User: The target is a protein-tyrosine-phosphatase from Gemmatimonadota. Where does this 82-residue minibinder sit on it?

Target: MKVLFVCTGNTCRSPLAEAIARKISIERGLQEVEVASAGTSAWDGAPASDGALLVGMERNMDLSSHRAQSLDRDLVRDSDLILAMGPHHLERIEALGGSGKGFLLSDFASYGASVRPISDPIGAELDVYRATTDELEEEIRRAMDRIMAERSSGTT

Starting binder: SERRRRQRRQFLKIMLQRAEFLAEKYDVSGFEEELREIFSKDLTDDELLEEIERLVERVFAEYPEVIRKFKNMIRLYRQLLQ

This is the structural model for those sequences.
């Protein structure tokens, strides 16, 4: 199962989300869950932002090898679940053929109880990156709970 | 402490990968070697960051946009150390 996290630049929110989801999948033994990330307006090959690199380092998540990639039809087609940081990203996913597998992260994590977007911390101080990372960890843990529950139903 | 030593190794790795990315556009020869030398010294955090900043300012003297990028990274790392 391939899960794709989508933000604008693929330099902060979605690389952090990818790293968080990978860490959780290892902790829970979810070896069949593959994670990736992309950006709706990415500069291909760009490294993760300084704030993402440093908050990642603080959380034992090494983003130094991350290279940004653009969201395209192939990524959408090849992904099983696509989780967007905000409504603009979700609109782009749908335009690329992702209807039915694209969700706002908060919507998916809460089974529709919340639609709060993940704010962009780019250009801010480290505490803002820390707060964004905390929010991502909370939402992604709940999203992974749902993925586990739905896979158990599907594997019988 | 072990946490502090791990953070320094990780920060060095981040800086070296930034230099590798810059090598596509800028001459970075000597920067990586001198950077590793600075990190090998028994320095306080303040001394370490001061030496890194002086190195960046010297090596990239003709490229103020590169200096600003490294200074922003140093600024954020200083916040992490607090």
């Amino acid at each position: 199962m391939k899960v794709l996290f989508v933000c604008t630049g693929n330099t902060c929110r979605s690389p952090l989300a990818e790293a968080i989801a990978r860490k959780i999948s290892i902790e829970r033994g979810l070896q069949e869950v593959e994670v990736a990330s992309a950006g709706t307006s990415a500069w291909d090959g760009a490294p993760a932002s300084d704030g993402a690199l440093l908050v990642g380092m603080e959380r034992n998540m090494d983003l130094s090898s991350h290279r940004a990639q653009s969201l395209d039809r192939d990524l959408v087609r090849d992904s099983d679940l696509i989780l967007a940081m905000g409504p603009h990203h979700l609109e782009r996913i749908e335009a690329l053929g992702g209807s039915g597998k694209g969700f706002l992260l908060s919507d998916f994590a809460s089974y529709g109880a919340s639609v709060r977007p993940i704010s962009d911390p780019i250009g801010a101080e480290l505490d803002v990156y820390r707060a964004t990372t905390d929010e991502l960890e909370e939402e992604i843990r709940r999203a992974m709970d749902r993925i586990m529950a739905e896979r158990s139903s599907g594997t019988t | 402490s072990e946490r502090r030593r791990r953070q320094r190794r990780q920060f060095l790795k981040i800086m070296l990968q930034r230099a590798e990315f810059l090598a596509e556009k800028y001459d970075v020869s000597g920067f990586e070697e001198e950077l590793r030398e600075i990190f090998s010294k028994d320095l306080t955090d303040d001394e370490l960051l001061e030496e890194i900043e002086r190195l960046v300012e010297r090596v990239f003297a003709e490229y103020p946009e590169v200096i600003r990028k490294f200074k922003n990274m140093i600024r954020l790392y200083r916040q992490l150390l607090q």

Expert: Binder helices 1 and 4 cover the target's hydrophobic Leu53, Leu54, Met57 and Leu126, bordered by acidic Asp50, Glu58, Asp62 and Glu125. All structures and binding outcomes here are computed, not measured.

User: Binder Phe21 rests against target Pro47. What does F21E do?

Expert: Predicted binding is about the same, so the starting design remains the running best. Glutamate still touches Pro47, suggesting that this contact needs no aromatic ring.

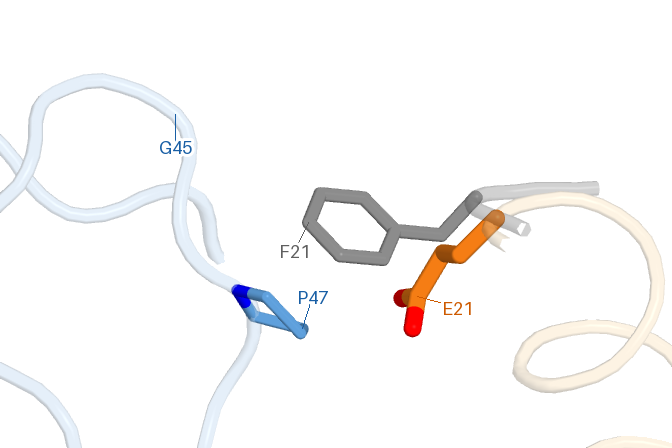
F21E beside target Gly45 and Pro47, with the old side chain gray, the new one orange and target residues blue. Only one of the repeated predictions is pictured each time, with dashes for its possible hydrogen bonds; a bond that most other predictions lack is treated as absent in the text.

User: And M73L, where the methionine lies against target Asp50?

Expert: This design is predicted to bind more tightly and becomes the running best. Leucine keeps that contact, adds a backbone hydrogen bond to Asp50 and reaches target Leu54. Its branched, less flexible side chain may fit better here.

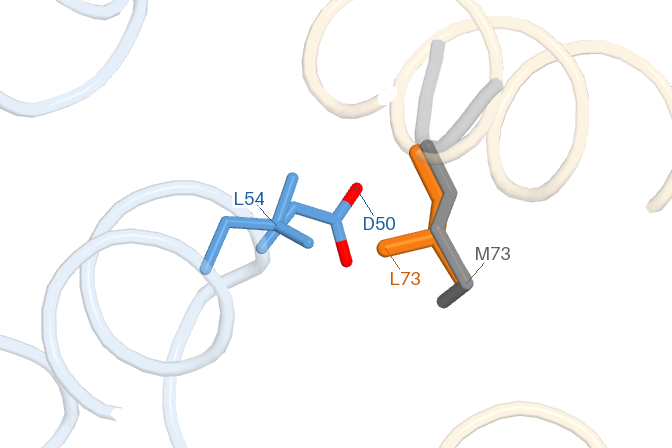
M73L beside target Asp50 and Leu54.

User: L73N/L80V replaces that leucine and binder Leu80, which touches target Leu54 and Met57. What happens?

Expert: The pair is predicted to bind far more weakly and is dropped. Valine keeps both contacts, while asparagine hydrogen-bonds to target Asp50 but loses Leu54. A polar group beside the hydrophobic patch may be costly, though either mutation could be responsible.

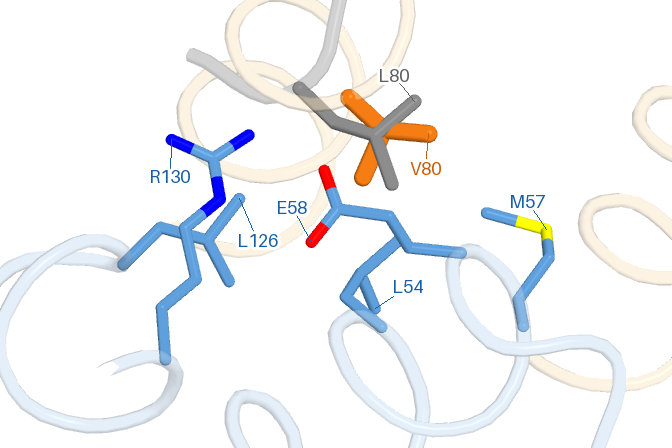
L80V among target Leu54, Met57, Glu58, Leu126 and Arg130.

User: What about N72H/Q79F? Binder Asn72 hydrogen-bonds to target Asp50, and binder Gln79 to target Glu125 and the Leu126 backbone.

Expert: Predicted binding is much weaker, so neither stays. Histidine still bonds to Asp50. Phenylalanine touches target Leu126 and Asp127 but cannot make glutamine's hydrogen bonds, and binder Leu76 loses target Glu125 and Leu126. Those losses plausibly contribute.

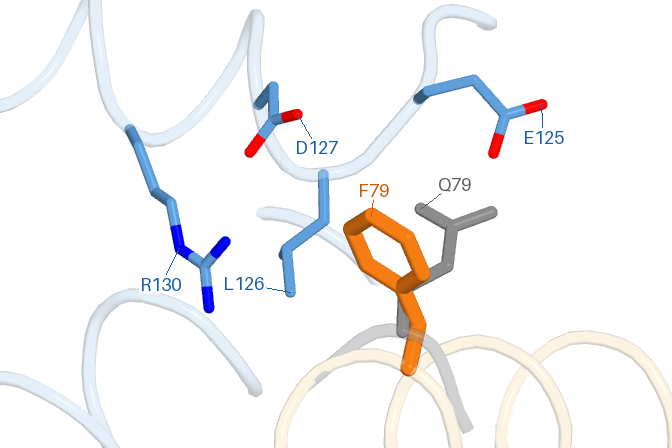
Q79F near target Glu125, Leu126, Asp127 and Arg130.

User: And N72H alone, replacing that partner of target Asp50?

Expert: It is predicted to bind more weakly and is discarded. Histidine both bonds to and presses against Asp50, so the contacts don't explain the decline. The pair's larger loss suggests that Q79F does additional harm.

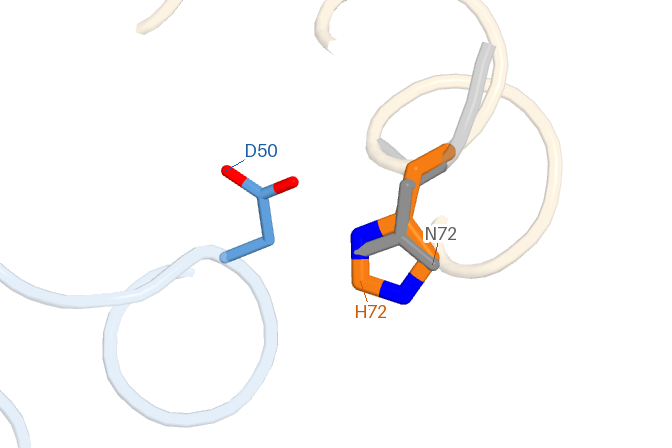
N72H beside target Asp50.

User: R18K/L80D changes binder Arg18, salt-bridged to target Asp50, and Leu80 on the hydrophobic patch. How does it fare?

Expert: It is predicted to bind far more weakly, and the running best stands. Lysine keeps the bridge, but aspartate leaves target Leu54 and Met57 and sits near target Glu58. Repulsion between the acids is a likely cause, although R18K may contribute.

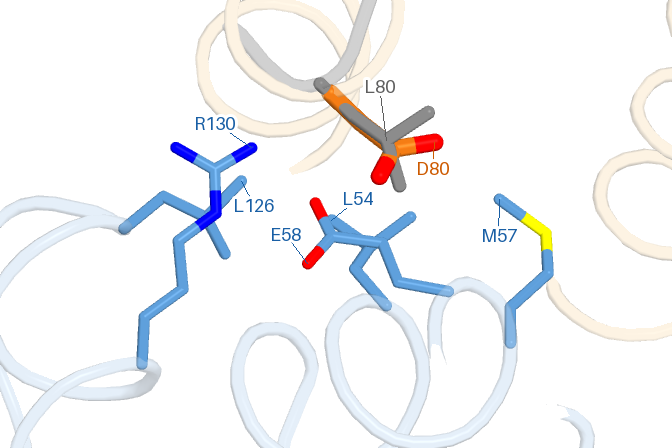
L80D among target Leu54, Met57, Glu58, Leu126 and Arg130.

User: Binder Gln7 grazes target Met57, and binder Phe21 now touches target Ala46 and Pro47. What does Q7Y/F21Y give?

Expert: Tighter predicted binding, and both mutations carry forward. Binder Tyr7 lies against target Met57 and Glu58, while binder Tyr21 keeps phenylalanine's contacts. Binder Arg6 gains a hydrogen bond to the Met57 backbone, and binder Gln10 one to target Asn60. The new packing points toward Tyr7, but its effect isn't isolated.

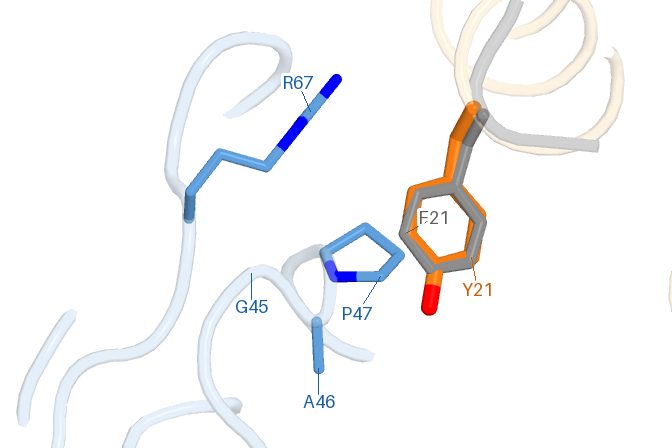
F21Y near target Gly45, Ala46, Pro47 and Arg67.

User: What of L76R/Y77Q? Binder Leu76 touches target Asp50, Leu54, Glu125 and Leu126, and binder Tyr77 covers target Leu54 and Met57.

Expert: The design is predicted to bind much more weakly and is set aside. It has no reliable placement, so new contacts can't be described. Putting polar side chains over the hydrophobic patch probably disrupts the interface's center.

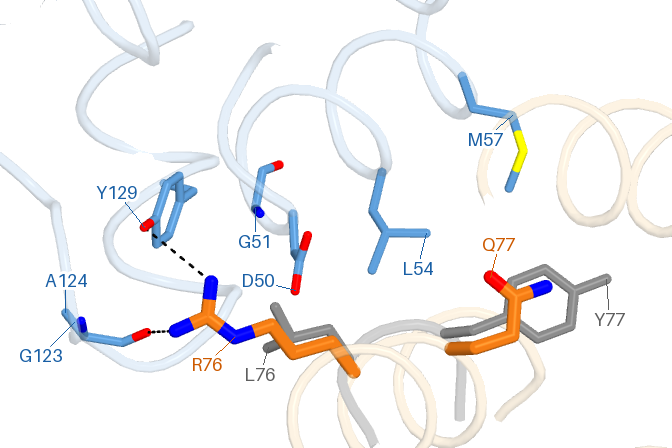
L76R/Y77Q with target residues including Asp50, Leu54, Met57 and Tyr129.

User: And Q17K, where the glutamine meets target Ser64?

Expert: It is predicted to bind more tightly and joins the running best. Lysine touches the same serine, so the contacts offer no explanation. Its positive charge may suit this acidic site.

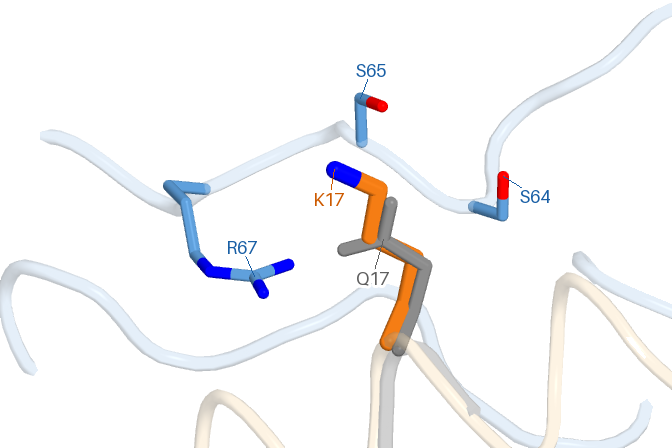
Q17K near target Ser64, Ser65 and Arg67.

User: Binder Lys69 now salt-bridges to target Asp50, and binder Leu80 touches target Leu54, Met57, Glu58 and Leu126. What follows from K69T/L80A?

Expert: The pair is predicted to bind more tightly, so both are kept. Threonine only brushes Asp50, and alanine retains just Glu58. Elsewhere, binder Gln79 gains a backbone hydrogen bond to target Arg130, and binder Arg6 settles against target Asn60. Smaller side chains may let the helices seat differently, though the contacts don't clearly explain the gain.

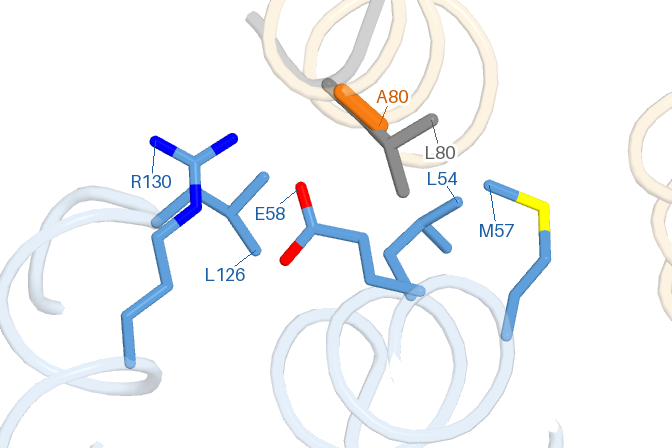
L80A among target Leu54, Met57, Glu58, Leu126 and Arg130.

User: Y77L/Q79R replaces the tyrosine over target Leu54 and Met57 and the glutamine bonded to target Glu125, Leu126 and Arg130. The result?

Expert: Far weaker predicted binding, and neither is retained. No dependable bound arrangement emerges. Leucine may cover the patch less well, or arginine may not reproduce glutamine's hydrogen bonds.

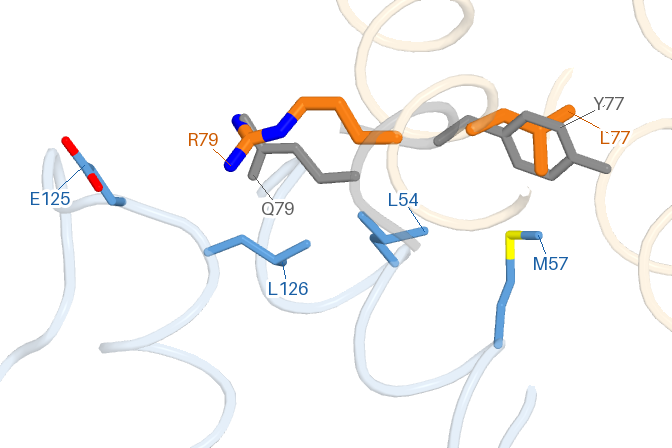
Y77L/Q79R near target Leu54, Met57, Glu125 and Leu126.

User: How about F11Y/K13Y? Binder Phe11 now skims target Leu54 and Met57, while binder Lys13 salt-bridges to target Asp62.

Expert: This design is predicted to bind far more weakly and is dropped. Binder Tyr11 makes no lasting target contact, and binder Tyr13 trades the bridge for hydrogen bonds to target Asp62 and Ser64. Binder Arg6 and Tyr7 also lose Met57. The lost charge or the added hydroxyl at position 11 might unsettle helix 1.

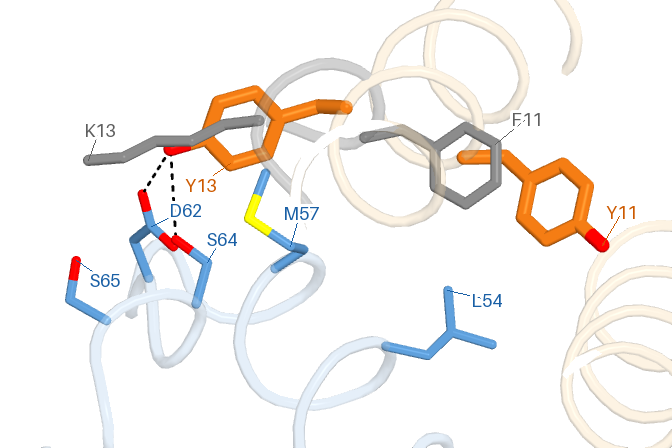
F11Y/K13Y near target Leu54, Met57, Asp62, Ser64 and Ser65.

User: R6L/F11L changes that phenylalanine and binder Arg6, which contacts target Asn60 and the Met57 backbone. What happens?

Expert: Predicted binding is much weaker, leaving the running best in place. Neither leucine holds a steady target contact, and binder Gln10 loses its bond to Asn60. Losing these hydrogen bonds may matter, as may losing phenylalanine's bulk.

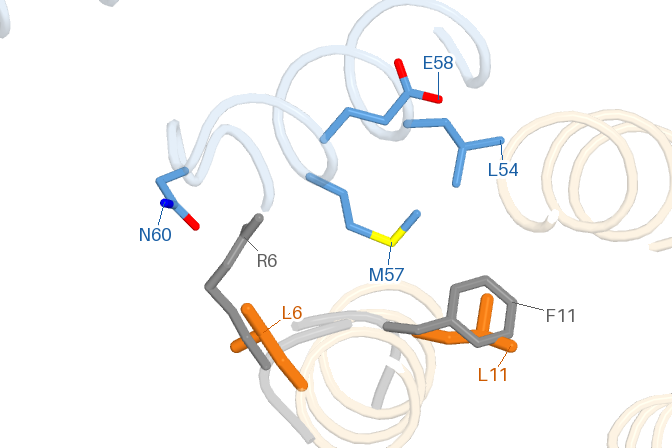
R6L/F11L near target Leu54, Met57, Glu58 and Asn60.

User: Binder Arg18 and Asn72 both engage target Asp50. What does R18Y/N72A do?

Expert: It is predicted to bind more weakly and isn't kept. Tyrosine lies against target Pro47 instead, and alanine hardly reaches Asp50. That acid loses a salt bridge and a hydrogen bond, which probably outweighs the new packing.

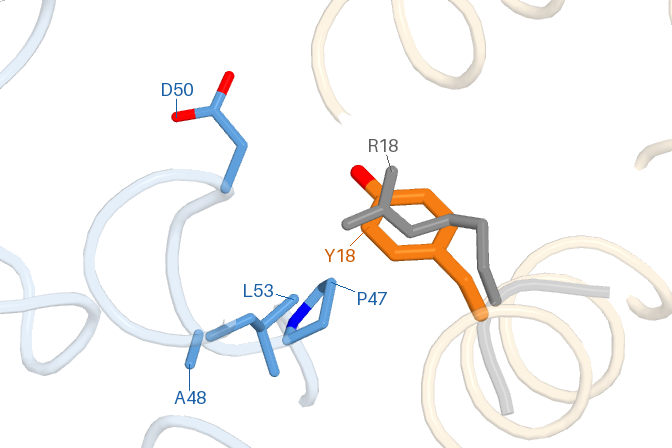
R18Y near target Pro47, Ala48, Asp50 and Leu53.

User: And K13R, at the salt bridge to target Asp62?

Expert: Predicted binding is essentially unchanged, so lysine stays. Arginine keeps the bridge and adds hydrogen bonds to target Ser64 and Ser65, suggesting that charge counts for more here than extra bonds.

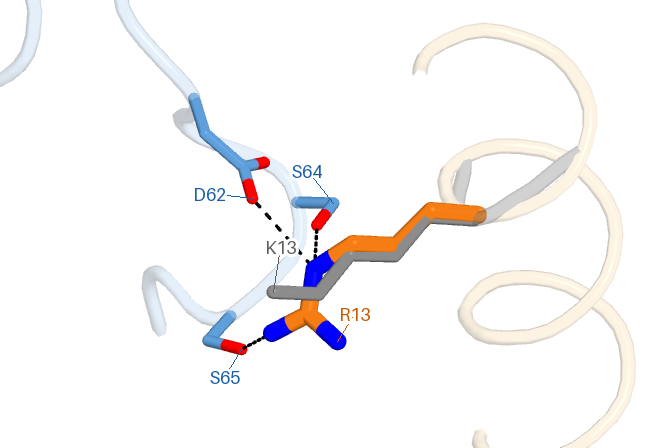
K13R beside target Asp62, Ser64 and Ser65.

User: Binder Gln10 touches target Met57 and hydrogen-bonds to target Asn60. What about Q10M?

Expert: It is predicted to bind about as tightly, and glutamine remains. Methionine lies along target Met57, Asn60 and Asp62, perhaps offsetting the lost hydrogen bond with packing.

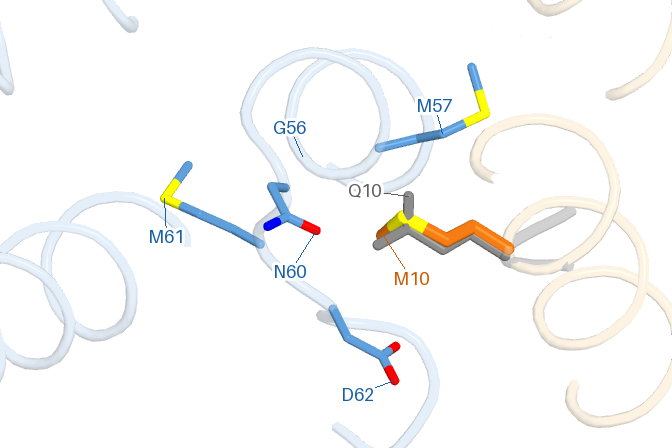
Q10M with target residues including Met57, Asn60 and Asp62.

User: Which design is best overall?

Expert: The one carrying Q7Y/Q17K/F21Y/K69T/M73L/L80A. It is predicted to bind far more tightly than the start, with a confidently modelled interface.

Final binder: SERRRRYRRQFLKIMLKRAEYLAEKYDVSGFEEELREIFSKDLTDDELLEEIERLVERVFAEYPEVIRTFKNLIRLYRQALQ

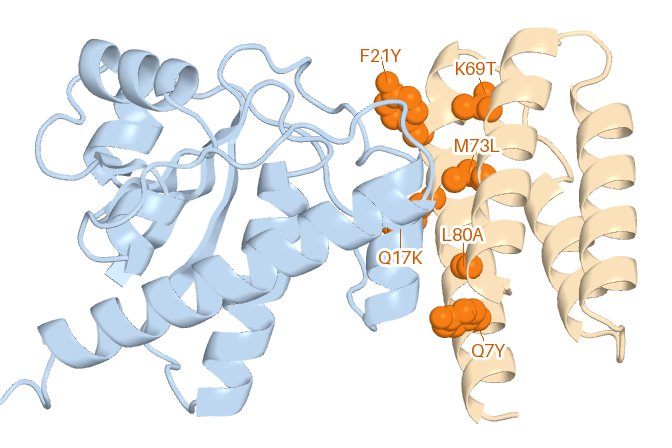
The final complex, with the target pale blue, the binder pale orange and side chains that differ from the start as orange spheres.

User: What does this target want from a binder?

Expert: The predictions favor hydrophobic cover for target Leu54, Met57 and Leu126, supplied by binder Leu76, Tyr77 and Tyr7, with leucine nearby at 73. Around that center they favor positive side chains at binder positions 13 and 18, facing target Asp62 and Asp50, and lysine at 17. Binder Arg6, Asn72 and Gln79 supply hydrogen bonds, while positions 10 and 21 tolerate some change and alanine suffices at 80.

They disfavor histidine at binder position 72. Less certainly, because the mutations come in pairs, they argue against an acid at 80, polar replacements at 73, 76 and 77, replacing binder Phe11, and giving up the polar contacts at 6, 18 and 79.